# Refining a nanobody against a DUF721 domain-containing protein

A methionine sits among the charged side chains of a helix in the target, a DUF721 domain-containing protein from Candidatus Yanofskybacteria. Together with nearby loops, it offers a nanobody a mix of greasy surface, charges and backbone hydrogen-bonding groups. All structures and effects on binding here are computed, not measured, with each verdict reflecting how a structure prediction model rates the interface.

Target sequence: MFKNTTGFFLRKRKSIEDELSMKLKIDEVFARFVKEEVLKKTDLDYHLSYTINKGIIKIELDNKLIAQEIALKIRILENELRNEGIIFRKLLI

Starting nanobody: QVQLQESGGGLVQAGGSLRLSCAKSGRTSSDYSMGWFRQAPGKEREFVAAISRSGDYTNYADSVKGRFTILRDKGMNTAYLQMNSLEPEDTAVYYCAAMPILSEYLFYVLFWGQGTQVTVSS

Computed backbone of the complex, before any changes:
């Protein structure tokens, strides 16, 4: 078992890289969407995080104005996630 | 690039069986988790089944558990979906999918096949 340690670390590293790839894609979609559909030319401070539980993606924001704009355009955000290959059950804010 | 080609779709009577195949090809050294999704007219594409890179782990949608079996052939880069006890509600275009990881509820599909029609008549 210990003699195969290199193979174990490579498989663990690969799994982490795959999960990071998915998270980076979701981060990219959210950042692009907020910039292009919500902020446009406005320079508002915000902090966006999200949780994923059983296919439910829940967005959490400190800024109510941005959160309301995202909620109004939630269908566009859902479509952008799906266009990038992310398949989920629900998107909540 | 990875290319996926489905085959085995067609018309079958309710209660019947059908086996779909998905051949993976292309210039990649990476292996993937493989899966099947389906889309009926007017509905969103939904998850059916997935199998890990090694073949050791599988995941199924509740609607197909006990009726469908996902398999993969070691060294041939092919995934199969054995569909038994077919119902008219299984009628859809079935898509093969290549994914970096196996998951249960949230999926990230890197490559899609072209789709194959499955029609289940009463």
């Amino acid at each position: 078992m210990f003699k195969n340690t290199t193979g174990f670390f490579l498989r663990k590293r690969k799994s982490i890289e795959d999960e990071l790839s998915m998270k980076l894609k979701i981060d990219e979609v959210f950042a692009r969407f907020v910039k292009e559909e919500v902020l446009k030319k406005t320079d508002l401070d915000y902090h966006l995080s999200y949780t994923i539980n059983k296919g439910i993606i829940k967005i959490e924001l400190d800024n109510k104005l941005i959160a309301q704009e995202i909620a109004l355009k939630i269908r566009i955000l859902e479509n952008e996630l799906r266009n990038e290959g992310i398949i989920f059950r629900k998107l909540l804010i | 690039q990875v290319q996926l080609q489905e085959s085995g779709g067609g018309l079958v009577q309710a209660g019947g069986s059908l086996r779909l195949s998905c051949a993976k090809s292309g210039r990649t050294s990476s292996d993937y988790s493989m899966g099947w999704f389906r889309q009926a007219p007017g509905k969103e594409r939904e998850f059916v089944a997935a199998i890990s890179r090694s073949g050791d782990y599988t995941n199924y949608a509740d609607s197909v558990k006990g009726r469908f079996t996902i398999l993969r052939d070691k060294g041939m880069n092919t995934a199969y979906l054995q569909m038994n006890s077919l119902e008219p509600e299984d009628t859809a275009v079935y898509y093969c999918a290549a994914m970096p990881i196996l998951s249960e509820y949230l999926f990230y599909v890197l490559f899609w096949g072209q789709g194959t029609q499955v029609t289940v008549s009463s």

Numbering runs sequentially along each chain, without an antibody scheme. The binder's third variable loop, CDR3, lies across that methionine, target M22, and forms backbone hydrogen bonds with target G85 and I87.

## Round 1: Y108N

In CDR3, Y108 rests against target M22, K25, G85 and I86. With asparagine there, the variant scores below the starting design and is set aside. It cannot be placed reliably on the target, probably because a small amide cannot cover the surface that the ring does.

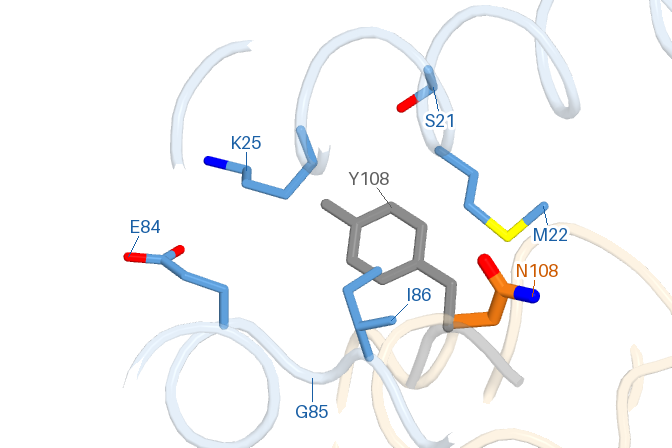
Y108N overlaid on the earlier pose near target M22, K25 and I86, with the old side chain gray, the new one orange and target residues blue. In every panel, a dashed line is a polar contact in that particular model; a bond that most other predictions lack is treated as absent in the text.

## Round 2: L106F

Phenylalanine replaces the CDR3 leucine that touches target M22, I52 and F88. The result is a poorer predicted binder, so the starting design stays. Its position on the target is uncertain, but a rigid ring may be too bulky for this hydrophobic recess.

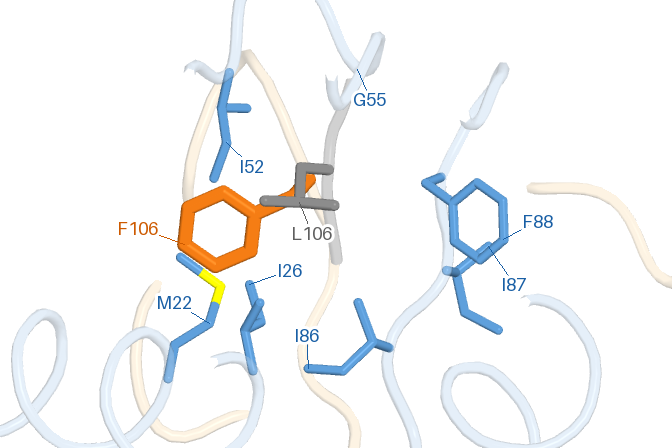
L106F overlaid on the earlier pose, with target M22, I52 and F88.

## Round 3: P100L + Y105W + F107M

Three CDR3 residues change together. P100 touches target D18, Y105 lies against target K54 and R89, and F107 contacts target I87 while hydrogen bonding to it, backbone to backbone. The variant scores far above the start and becomes the best design so far.

Each new residue keeps its predecessor's partners. Binder L102 gains contact with target D18 and M22, while binder I101 leaves D18. Binder E44 loses its salt bridge to target R82, and binder R53 eases away from the like charge of target K14. Tryptophan may cover the long lysine and arginine side chains better, and removing proline may let the loop settle, but no single substitution can take the credit.

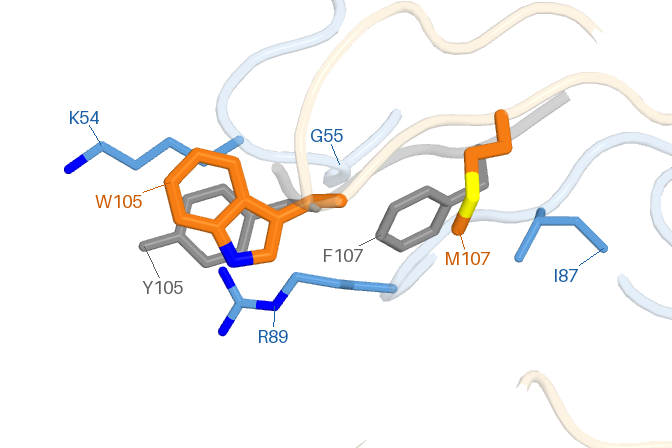
Y105W and F107M beside target K54, G55, I87 and R89.

## Round 4: L106V

Binder L106, now touching target M22 and I52, is shortened to valine. This is a better predicted binder than the round 3 design, and the substitution is carried forward.

Valine keeps only the M22 contact. Binder W105 now also reaches target G55, and binder R53 is again close to the charge of target K14. A smaller side chain may help the neighboring tryptophan seat itself.

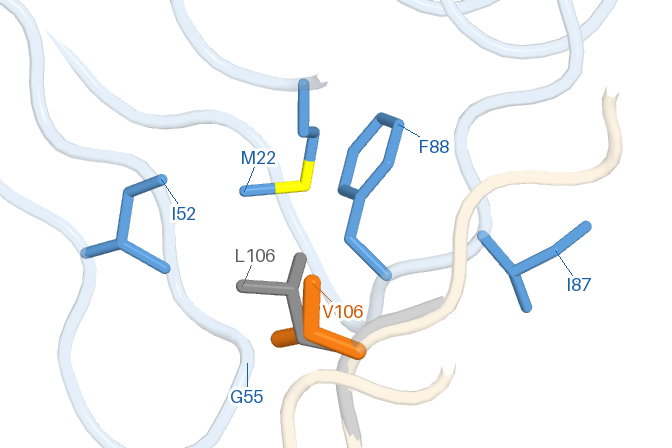
L106V with target M22, I52, G55 and F88.

## Round 5: Y108E

Glutamate takes the place of binder Y108, which spans target S21, M22, K25, G85 and I86. The variant scores far below the best design so far and is dropped. No dependable binding geometry emerges. Although glutamate could in principle pair with K25, this result and round 1 suggest that the ring's broad surface matters more.

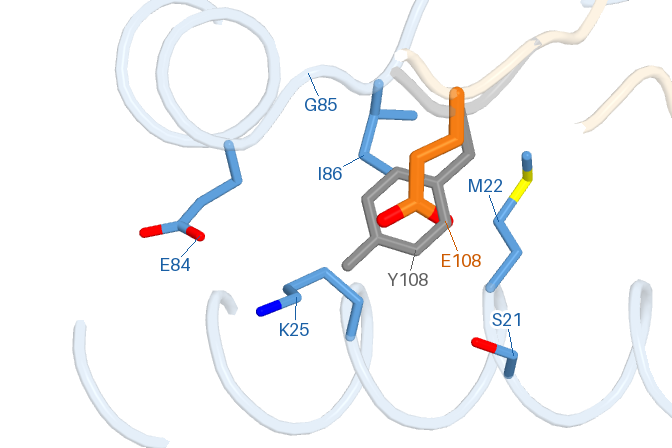
Y108E among target S21, M22, K25 and I86.

## Round 6: R53Q + L100R + M107Y

In CDR2, R53 forms a salt bridge with target D18 and lies against the similarly charged target K14. Binder L100 also touches D18, and binder M107 pairs with target I87. Changing all three gives a far poorer predicted binder, which is not kept.

Q53 has no lasting partner, R100 takes over the salt bridge, and Y107 retains the backbone bond. Binder L102 loses target D18, and binder W105 loses target K54 and G55. Disturbed CDR3 packing may outweigh the gains, which include salt bridges from binder E44 to target R75 and R82.

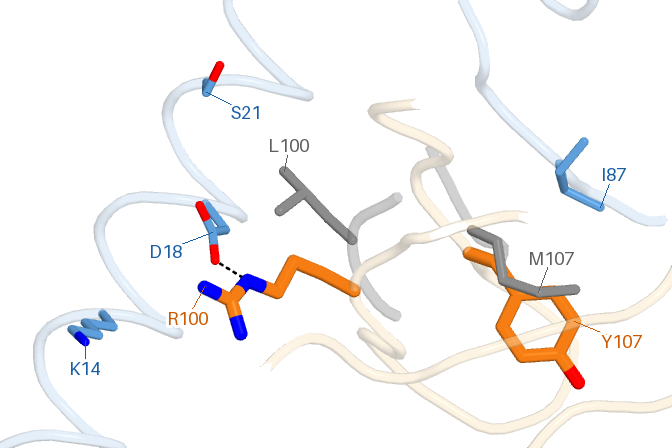
M107Y and L100R with target K14, D18, S21 and I87.

## Round 7: L100V

Binder L100, against target D18, changes alone to valine. The design scores far below the best so far, and leucine stays.

Valine touches target L10 as well as D18, but the nanobody shifts, and its R53 no longer rests on target K14. Valine branches right beside the backbone, which may force a different loop shape.

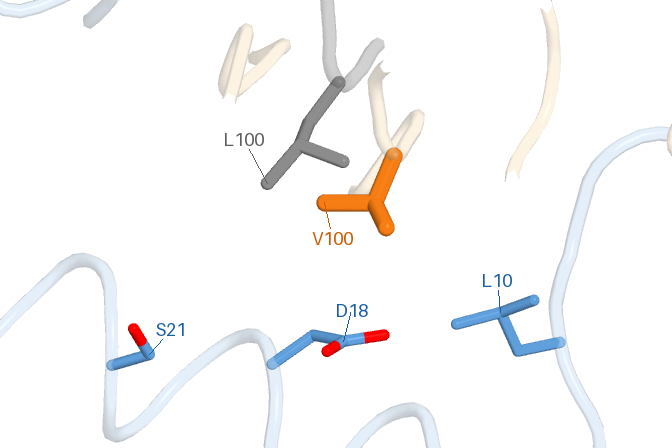
L100V near target L10, D18 and S21.

## Round 8: W105D + M107F

Binder W105 covers target K54, G55 and R89, while M107, here returned to phenylalanine, lies along target I87. The pair makes a far poorer predicted binder and is discarded.

The model finds no convincing placement. Since the starting design accommodates F107, suspicion falls on aspartate, whose complementary charge may not make up for a lost ring.

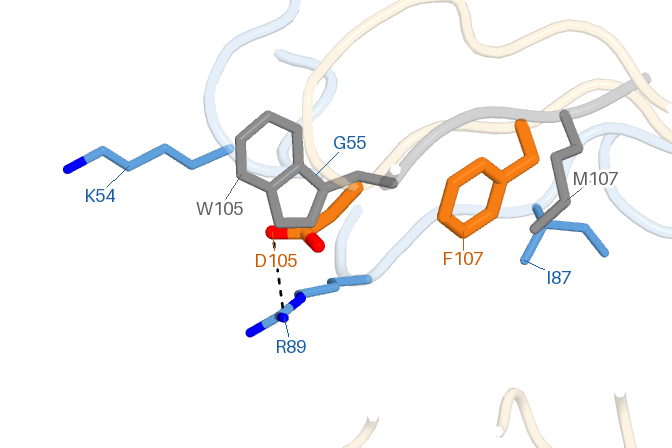
W105D and M107F with target K54, G55, I87 and R89.

## Round 9: L102A

In CDR3, L102 lies along the target helix at D18, E19 and M22. Trimmed to alanine, it yields a design that scores far below the best so far and goes no further. Alanine reaches only M22, suggesting that coverage of the helix matters, including the carbon portions of its acidic side chains.

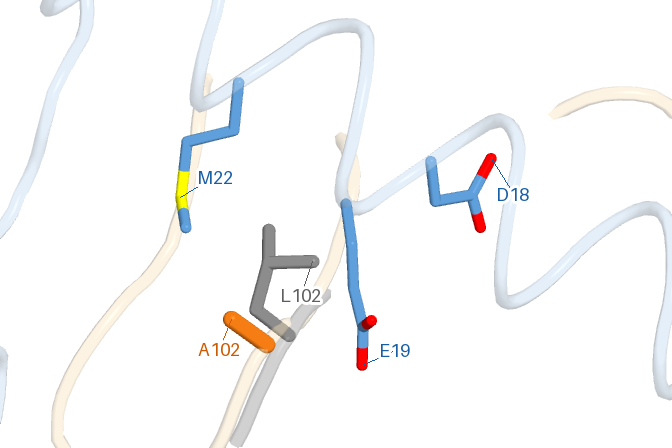
L102A facing target D18, E19 and M22.

## Round 10: W105D + V106Y

Aspartate again replaces binder W105, which meets target K54, G55 and R89, and tyrosine replaces binder V106, next to target M22. This far poorer predicted binder is also left behind.

Its contacts cannot be read with confidence. Losing the ring at 105 and crowding position 106 would fit rounds 8 and 2, though their effects cannot be separated here.

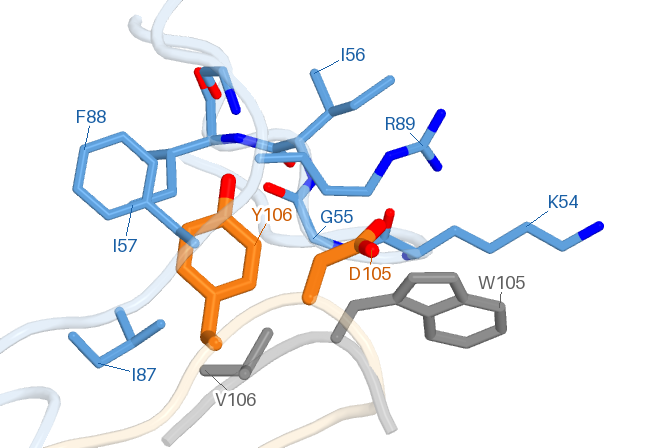
W105D and V106Y overlaid on the earlier pose, with target K54, G55, F88 and R89.

## Round 11: L100I

Binder L100, in contact with target D18, becomes its isomer isoleucine. The variant scores below the best design so far, so leucine remains.

The D18 contact survives, but the nanobody moves, bringing its N59 and I101 against target F2. Isoleucine shares valine's branch beside the backbone, and both shift the pose, which suggests that shape matters here beyond hydrophobicity.

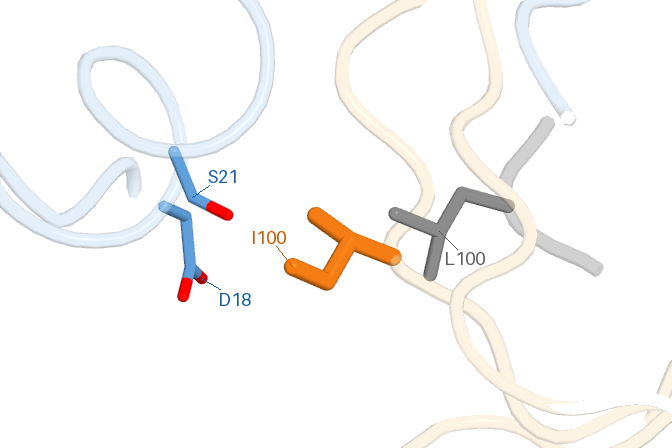
L100I beside target D18 and S21.

## Round 12: V106A + V109Y

Two CDR3 valines change: V106 touches target M22, and V109 bonds to the backbone of target G85. The combination scores far below the best design so far and is dropped. The predicted complex is too uncertain to interpret. Alanine may be too small to reach M22, tyrosine may crowd the backbone pairing, or both.

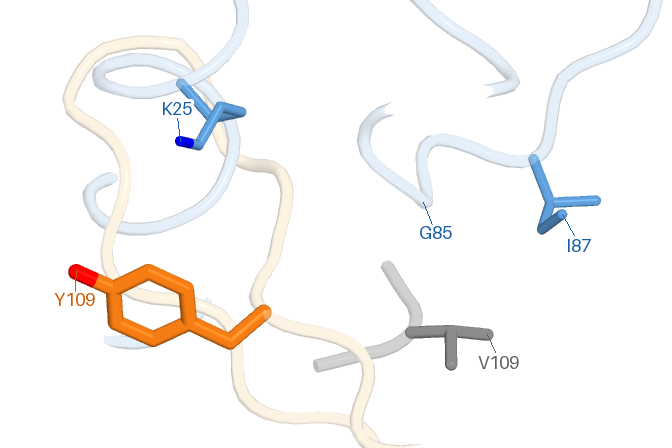
V109Y overlaid on the earlier pose near target K25, G85 and I87.

## Round 13: R53N + V106P + V109L

The same valines, at target M22 and G85, change along with binder R53, which touches target K14 and pairs with target D18. The variant is a far poorer predicted binder and is not retained.

It has no trustworthy pose. Asparagine cannot form the salt bridge, proline restricts the backbone, and leucine adds bulk near G85, so any of them could contribute.

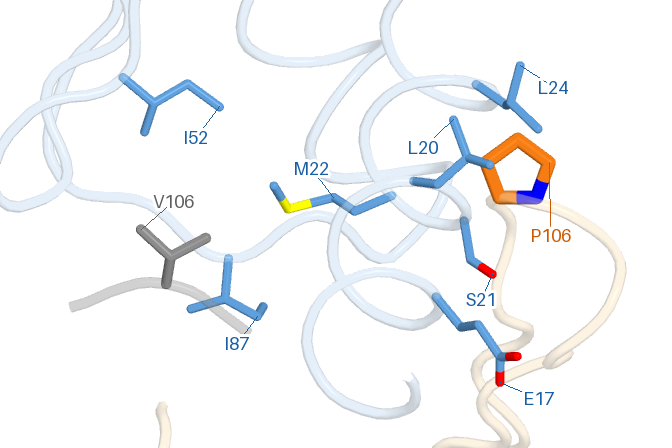
V106P overlaid on the earlier pose, with target S21, M22, I52 and I87.

## Round 14: S54D + L102I

Binder S54, in CDR2, has no consistent target contact, while binder L102 covers target D18, E19 and M22. With both substitutions, the design scores above the best so far and replaces it.

Isoleucine keeps the same helix contacts, D54 just grazes target R11, and binder V109 gains contact with target I87. Attraction to the arginine or a snugger fit on the helix could explain the gain, but neither substitution is tested alone.

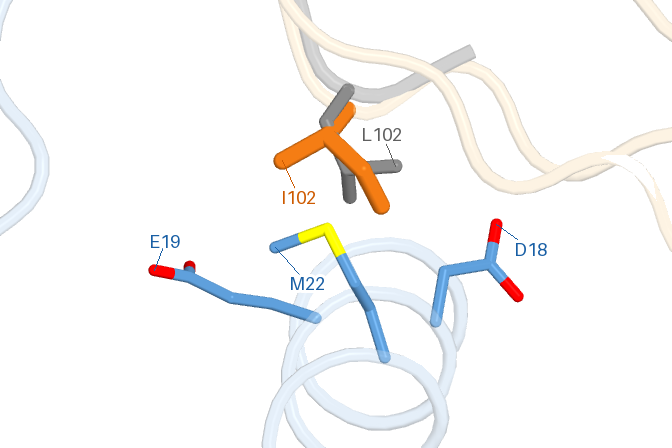
L102I against target D18, E19 and M22.

## Round 15: L100F + V106L + M107L

Binder L100, V106 and M107 touch target D18, M22 and I87, respectively. The triple variant scores about level with the round 14 design, which stays in place.

F100 adds target S21, L106 adds target I52 and F88, and L107 keeps the backbone bond. Meanwhile binder W105 loses target G55, and binder V109 loses target I87. The gains and losses may simply cancel.

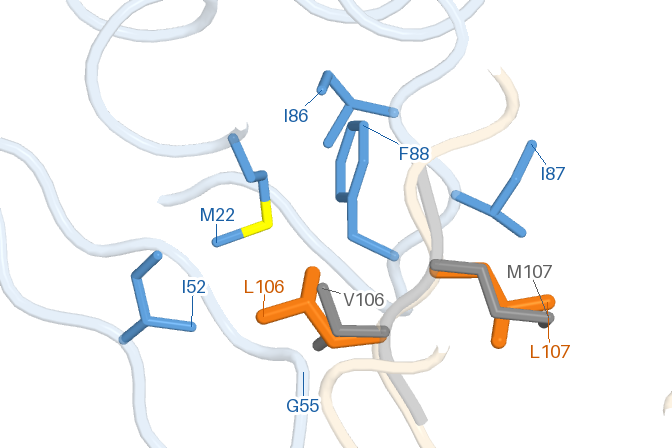
V106L and M107L with target M22, I52, I87 and F88.

## Round 16: M107L + V109L

Binder M107 and V109 both touch target I87, and they bond to the backbones of I87 and G85, respectively. Leucine at both positions makes a far poorer predicted binder, and neither substitution is kept.

The backbone bonds persist and L109 also presses on G85. Binder D54 gains a salt bridge to target R11, while binder framework residue F37 loses I87. These contacts do not clearly explain so large a drop, though the tolerance of L107 in round 15 points tentatively to bulk at 109.

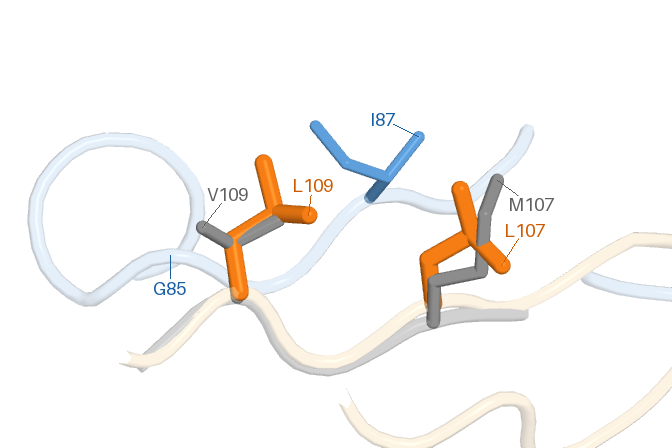
V109L and M107L alongside target G85 and I87.

## The resulting design

The best design overall comes from round 14. It carries S54D + P100L + L102I + Y105W + L106V + F107M and is a far better predicted binder than the start, with a confidently modelled interface.

Final sequence: QVQLQESGGGLVQAGGSLRLSCAKSGRTSSDYSMGWFRQAPGKEREFVAAISRDGDYTNYADSVKGRFTILRDKGMNTAYLQMNSLEPEDTAVYYCAAMLIISEWVMYVLFWGQGTQVTVSS

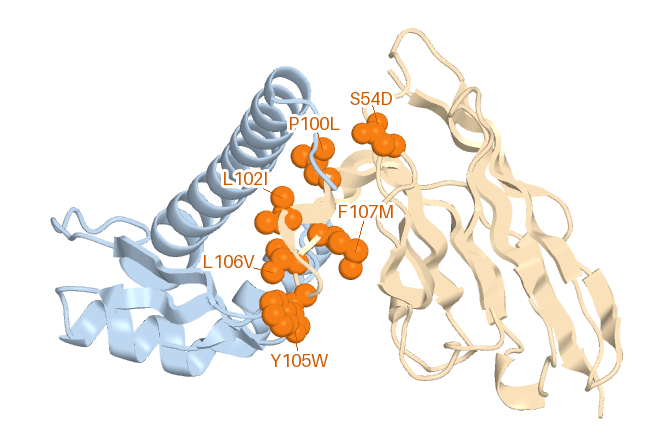
The whole final complex, with the target pale blue, the binder pale orange and side chains that differ from the start as orange spheres.

## What this target wants from a binder

The predictions favor a largely hydrophobic CDR3, despite the site's many charges. Along target D18, E19 and M22, they prefer leucine at binder position 100, isoleucine or leucine at 102, and a compact valine at 106. They also favor broad rings: binder W105 over target K54, G55 and R89, and binder Y108 over target S21, M22, K25 and I86.

Binder M107 and V109 pair with the target's backbone and join F37 around target I87. Salt bridges complete the modelled interface, from binder R53 to target D18 and from binder D31 to target K14.

The predictions disfavor branching beside the backbone at 100, alanine at 102, a ring at 106, and smaller polar or charged residues at 108. With less certainty, because these changes appear only in combinations, they also argue against replacing R53, placing a charge at 100 or 105, and enlarging V109.